# Mutating a nanobody against a Deinococcus DUF3168 domain-containing protein

Target, the DUF3168 domain-containing protein: MSGPYDVLADAYAALLELTERVYLPDQSLPDDETPLIRLDLIGWTDRARYGSASALTRIQVSVWANSLDAAISLHQQARERLVGLRYRPDGGGQLSDPDTKQFGWRADYRR

Starting nanobody, numbered sequentially: DVQLQASGGGSVQAGGSLRLSCVASQNIEDFDYVGWYRQVPGSQRERVALIVFSTTYYAGSVEGRFTISRDNAKNSIYLQMNNLKPEDSAVYYCRARGSNSYWGQGTQVTVSS

Predicted starting complex, target first:
Amino acid sequence: MSGPYDVLADAYAALLELTERVYLPDQSLPDDETPLIRLDLIGWTDRARYGSASALTRIQVSVWANSLDAAISLHQQARERLVGLRYRPDGGGQLSDPDTKQFGWRADYRR
Amino acid sequence: DVQLQASGGGSVQAGGSLRLSCVASQNIEDFDYVGWYRQVPGSQRERVALIVFSTTYYAGSVEGRFTISRDNAKNSIYLQMNNLKPEDSAVYYCRARGSNSYWGQGTQVTVSS
């Protein structure tokens, strides 16, 4: 994991202050342990739409829990931490997993 | 499971130095997150120094005085603390994380003026 994920380092560290269950893209999720946060690097913007060259990083934060209310609540705390790191929220929405009966809330962030 | 044993604390006068050590019971070479936290009674535990992937972070109050390092051959994490101040007095905890986080039991640092 060393090196390639340095762009995620501060987000990863900040989210770990909320819960021990924060997972990177190459880590296996636990089968039945929620709530959890998944942190993904999803790419960069091809153009500086917001006028900043440093806005090339896009991440996705997904929270999974056994109820939608729990997922939204934890995600709101995550959002506050990421906004403090100067990430800008860029959309989000509800997820559900019919196979596991878990509820999720996902949002994208760019910086 | 990995067990972490923190040591190296003690009493020193302001301006002094201490080196904390944290030894893991197993290989932690692939752990992407290692660090030191500290806690004063009645307060929340605060981050002091981290190595996250290849990036280091320091609390503003310790930057320039403290240095975190790791030695994977010895399964160890270190905190070199120089120019210590009374406000650095706390119990210091090491942390190492791979898929799960593991915490040491703490080592007391006391800095007298």

Every structure and binding outcome here is computed, and none is measured.

## D32->P, G98->A, S99->A

Nanobody D32 in CDR1 grazes target L24. In CDR3, the G98 backbone hydrogen-bonds to target Q27, and S99 brushes target Y23 and Q27. With proline and two alanines, predicted affinity falls sharply. No reliable pose emerges, so the cause is unclear.

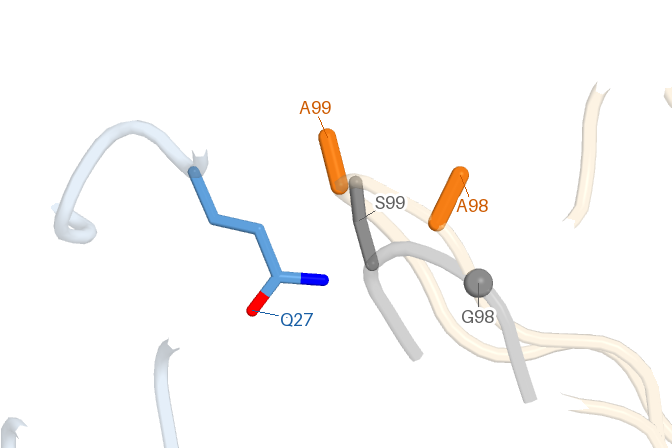
G98->A and S99->A near target Q27, with old side chains gray, new ones orange and target residues blue. Dashes in these pictures mark polar contacts in a single prediction; only those that persist from model to model count as bonds in the text.

## V52->L, F53->T

In CDR2, V52 rests on target A9, while F53 lies across target Y5, D6, A9, Y12 and L24. The modelled interaction gets much weaker, and the mutant cannot be placed confidently. Losing the broad aromatic ring is the likely cause, though leucine may contribute.

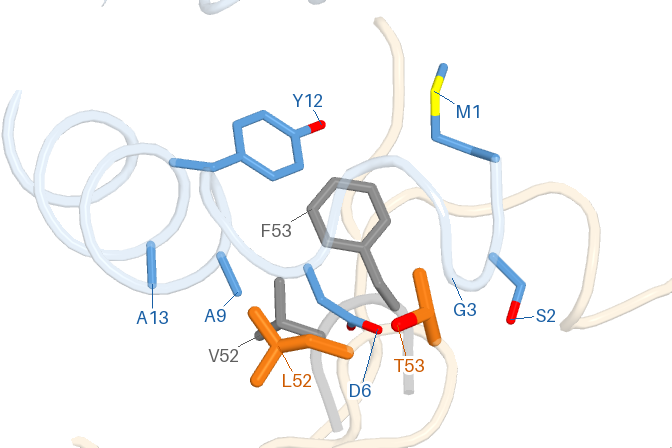
F53->T and V52->L laid onto the earlier pose, near target D6, A9, Y12 and A13.

## F53->I, Y57->S

This mutant removes the same ring along with that of Y57, which contacts target A9 and D10 and hydrogen-bonds to the D10 backbone. The pair is computed to be highly unfavorable. Again there is no dependable pose, probably because too much packing against the target helix disappears.

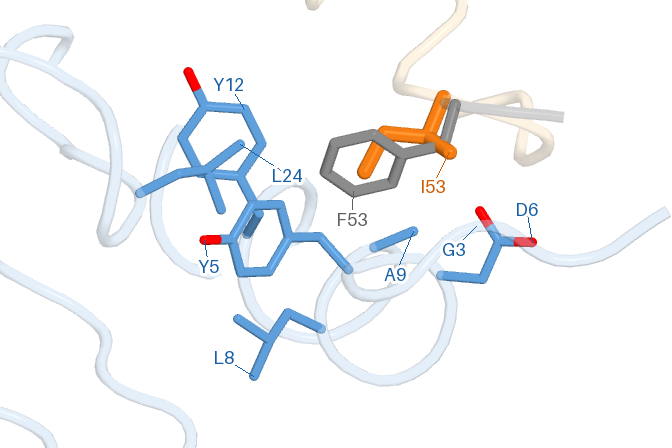
F53->I among target Y5, D6, L8, A9, Y12 and L24.

## D32->N, S99->N

Asparagine replaces D32, which skims target L24, and S99, which skims target Y23 and Q27. Predicted affinity rises, and this mutant replaces the starting design as the template. N99 packs against target Q27 and S28 and hydrogen-bonds to the S28 backbone. N32 makes only glancing contacts, but shedding a negative charge may suit this acidic target.

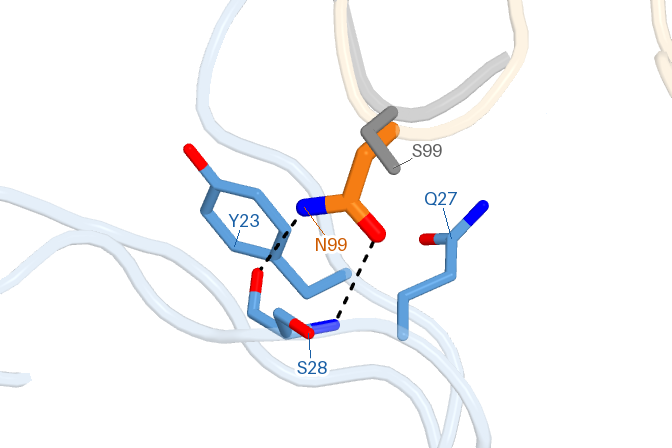
S99->N beside target Y23, Q27 and S28.

## Y33->E, S54->A

Nanobody Y33 covers target Y12, A13 and L16, while S54 touches target M1 and hydrogen-bonds to target D6. The modelled interaction is about as strong as before, so the template stays. The pose shifts: E33 hydrogen-bonds to target Y12 and Q27, A54 loses steady contact, and R95 gives up its salt bridge to target E20. Gains and losses plausibly cancel.

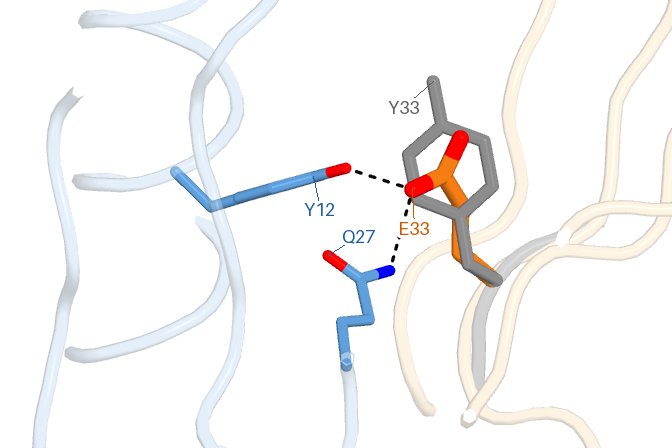
Y33->E near target Y12 and Q27, with the old binder laid onto the new pose.

## F31->A, Y33->L, T55->V

In the template, F31 has no steady target contact, Y33 sits on target Y12, A13 and L16, and T55 just reaches target D6 and A9. The combination is computed to be favorable and is carried forward. V55 now packs against target D6 and A9. The smaller L33 keeps only target A13, perhaps making room for N32, which now packs against and hydrogen-bonds to target Y12. No single mutation can take the credit.

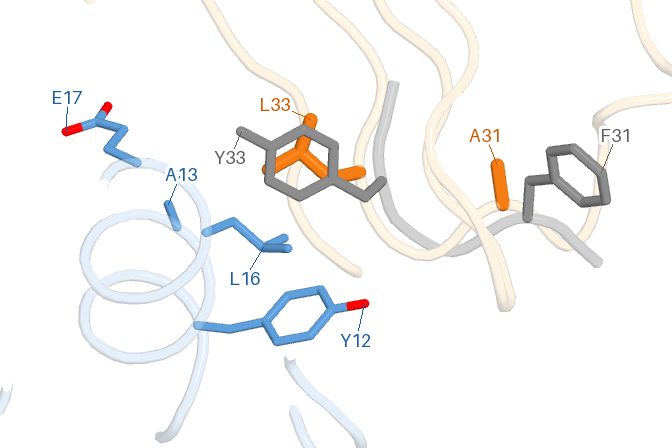
Y33->L and F31->A with target Y12, A13, L16 and E17.

## V34->I, Y57->L

V34 in CDR1 makes no lasting target contact, whereas Y57 lies on target A9 and D10 and bonds to the D10 backbone. The modelled interaction gets stronger, and both mutations join the template. L57 keeps only the packing on target D10, so the contacts do not explain the gain. I34 might help through packing within the nanobody.

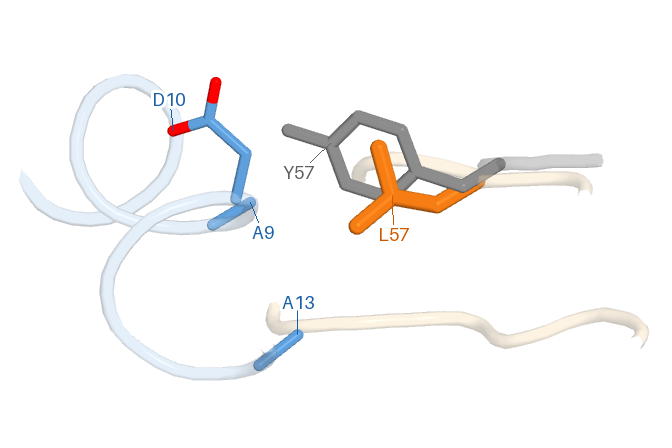
Y57->L beside target A9, D10 and A13.

## V52->I, R95->M

Nanobody V52 now contacts target A9 and Y12, and R95 in CDR3 forms a salt bridge with target E20. Predicted affinity falls. Although I52 also reaches target A13, neutral M95 has no steady partner, and the lost charge pair probably outweighs the extra packing.

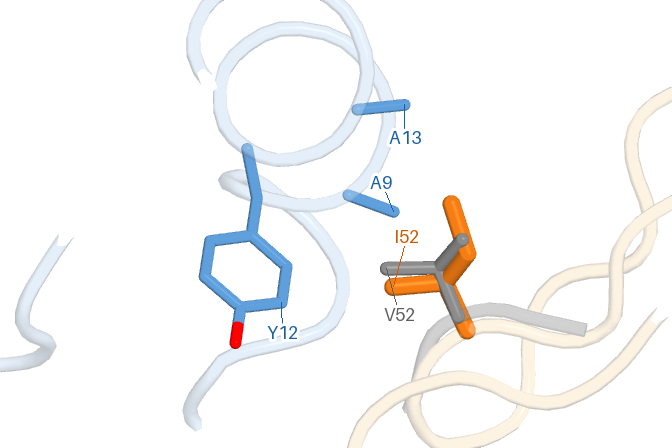
V52->I against target A9, Y12 and A13.

## L33->P, R95->G

Proline replaces L33, which touches target A13, and glycine replaces R95, the partner of target E20. This is computed to be strongly unfavorable. P33 finds target Y12 and L16, but the salt bridge goes, as does N32 packing on target Y12. Both mutations could also disturb the backbone.

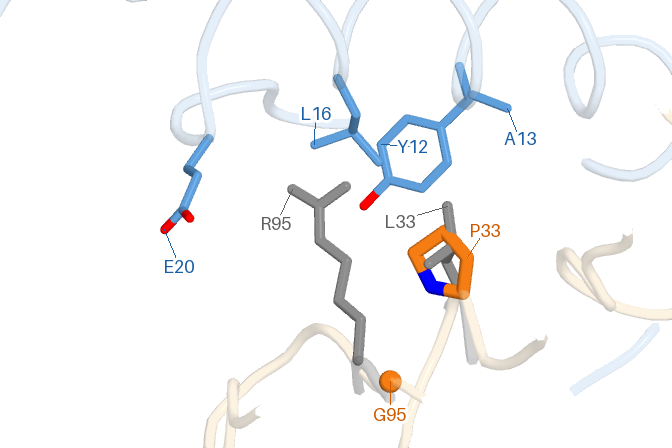
L33->P and R95->G with target Y12, A13, L16 and E20.

## L57->I, G98->F, N99->T

Nanobody L57 rests on target D10, while the G98 backbone and N99 engage target Q27. Predicted affinity hardly moves, and the template stands. I57 adds target A9, and T99 switches to target Y23. F98 keeps the backbone hydrogen bond, which evidently does not require glycine.

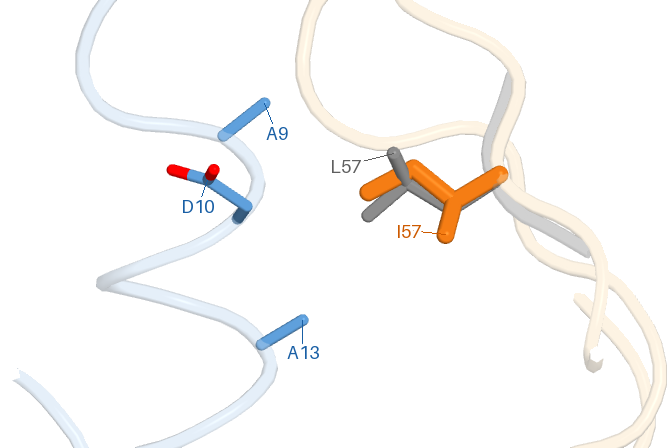
L57->I beside target A9, D10 and A13.

## L57->K, G98->V

Here lysine replaces L57 on target D10, and valine replaces G98 at target Q27. The modelled interaction gets weaker, even though K57 forms salt bridges with target D6 and D10 and V98 keeps its backbone bond. Exposed charge pairs may not repay the losses nearby: F53 leaves target Y5, and the S54 backbone releases target D6.

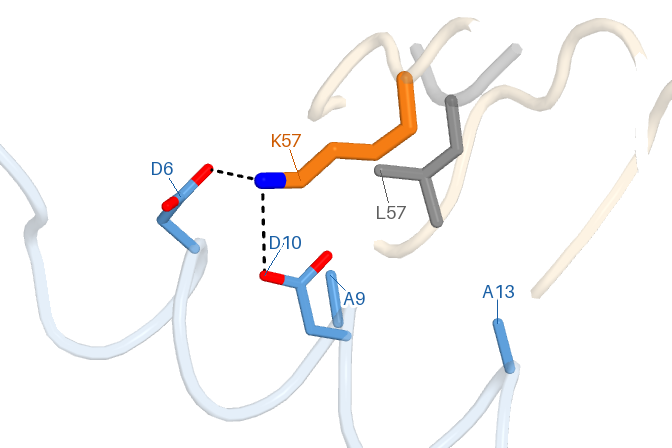
L57->K with target D6, A9, D10 and A13.

## V52->W, S101->R

Much larger residues replace V52, which sits against target A9 and Y12, and S101, which hydrogen-bonds to target E20. Predicted affinity falls steeply, with no trustworthy pose. Tryptophan probably overfills the space against the helix, although arginine cannot be cleared.

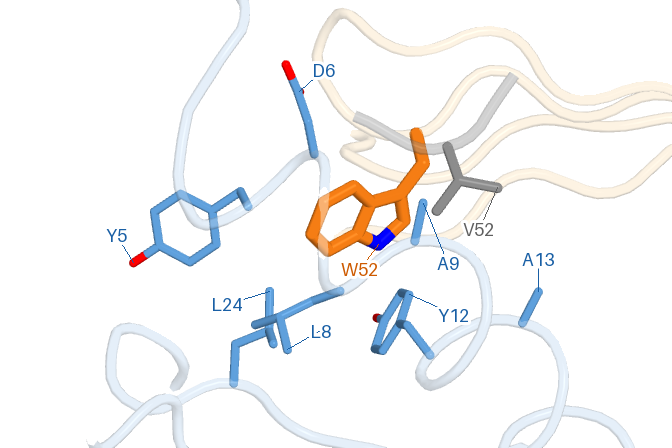
V52->W among target Y5, A9, Y12, A13 and L24.

## V55->L, N99->R

Nanobody V55 contacts target D6 and A9, and N99 contacts target Q27. The mutations are computed to be roughly neutral and are not kept. L55 has the same partners, while R99 lies against target Y23 and bonds to the target S28 backbone, suggesting that both sites have room to spare.

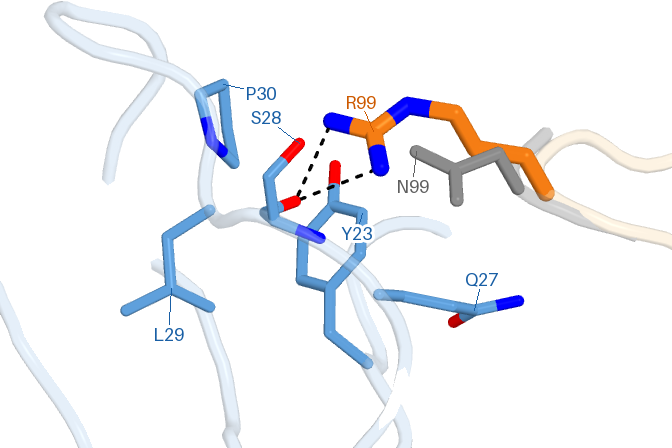
N99->R along target Y23, Q27, S28, L29 and P30.

## G98->N, N99->L

Both old residues meet target Q27, G98 through its backbone and N99 by packing. Predicted affinity stays level, leaving the template unchanged. N98 preserves the backbone bond and L99 covers target Y23 and Q27, so this part of CDR3 seems to accept varied chemistry.

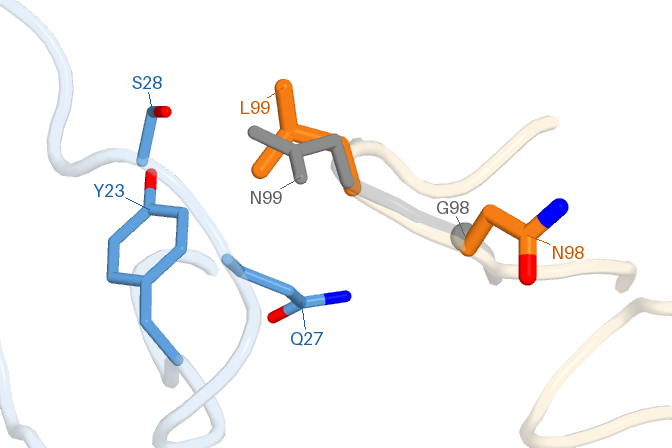
N99->L and G98->N near target Y23, Q27 and S28.

## R95->K, R97->K

Both nanobody arginines form salt bridges with target E20. R97 also lies on target L16 and hydrogen-bonds to the target backbone at E20 and V22. With lysines, the modelled interaction changes little, and the template is retained. K97 lets go of target E20 but K95 keeps its bridge, suggesting that charge matters more than shape at position 95.

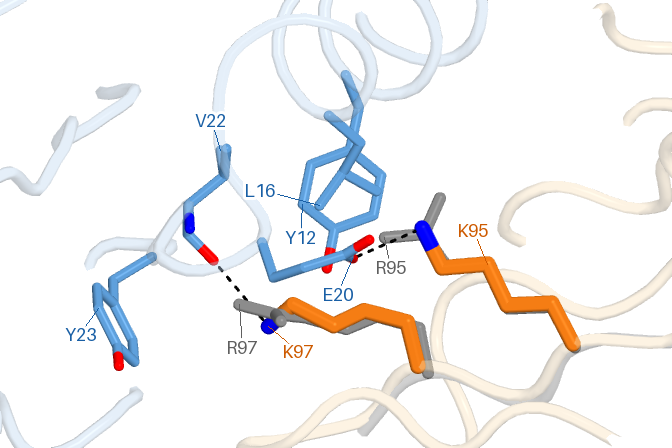
R97->K and R95->K with target Y12, L16, E20, V22 and Y23.

## F53->I, R95->D

In this template, F53 spans target Y5, D6, L8, A9, Y12 and L24, and R95 pairs with target E20. A large fall in predicted affinity follows. I53 retains only target Y5, A9 and L24, while D95 makes no steady contact and probably repels target E20.

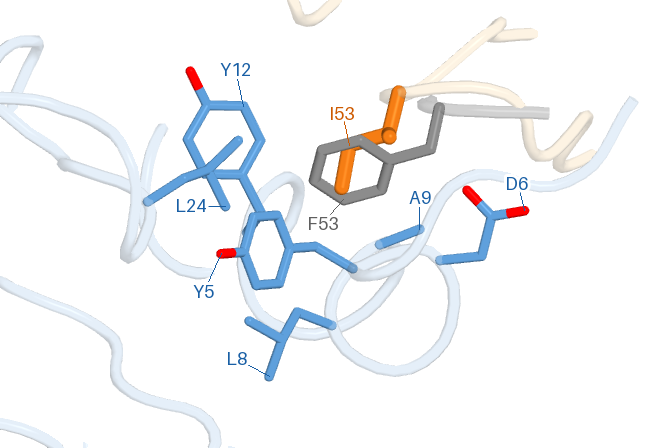
F53->I against target Y5, D6, L8, A9, Y12 and L24.

## N99->S, S101->Y

Nanobody N99 leans on target Q27, and S101 hydrogen-bonds to target E20. The pair is computed to make little difference and is not adopted. S99 only grazes target Q27. Y101 packs against target E20 as R97 loses its salt bridge there, and new contacts elsewhere, including a hydrogen bond from Y37 to target E17, may compensate.

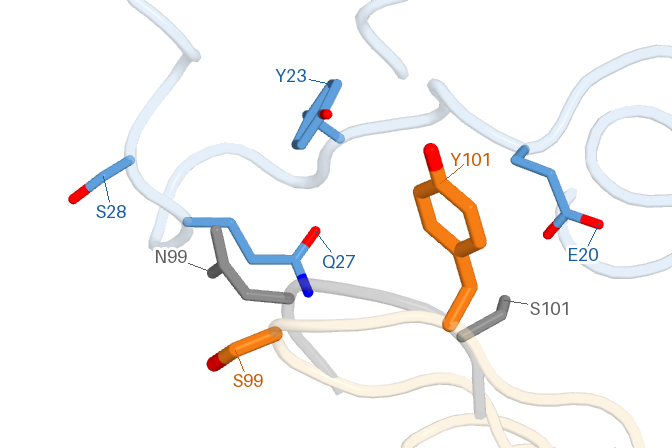
N99->S and S101->Y near target E20, Y23, Q27 and S28.

## The final design and what this target wants

The best design carries F31->A, D32->N, Y33->L, V34->I, T55->V, Y57->L and S99->N. Its interface is confidently modelled, and its predicted affinity is far above that of the start.

Final nanobody: DVQLQASGGGSVQAGGSLRLSCVASQNIEDANLIGWYRQVPGSQRERVALIVFSVTLYAGSVEGRFTISRDNAKNSIYLQMNNLKPEDSAVYYCRARGNNSYWGQGTQVTVSS

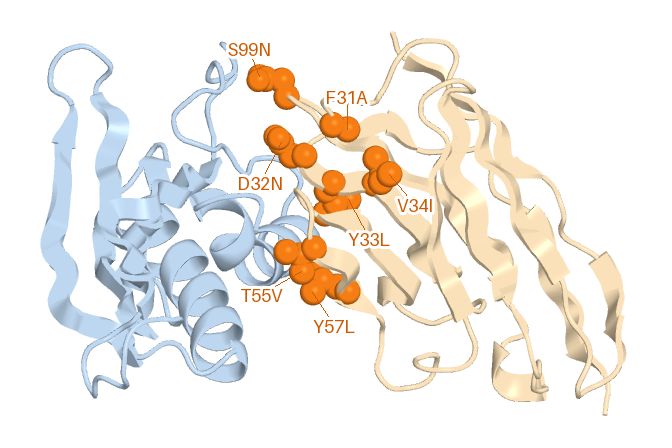
The final complex, with the target pale blue, the nanobody pale orange and side chains that differ from the start as orange spheres.

The predictions favor a nonpolar CDR2 against the target helix: aromatic F53 across the patch around target Y5, A9, Y12 and L24, compact V52 beside it, and aliphatic residues at nanobody positions 55 and 57. In CDR1 they favor neutral N32 and a modest L33 near target Y12 and A13.

They also favor a positive side chain at nanobody position 95 facing target E20, with R97 gripping the neighboring target backbone and framework Y37 and R47 meeting target E17. Nanobody positions 98 and 99 tolerate considerable variety.

Because the mutations come in groups, individual roles remain inferences. Still, the predictions argue against removing the ring at nanobody position 53, losing the positive charge at 95, putting a bulky residue at 52, placing proline in CDR1, or adding lysine at 57 merely because the target is acidic.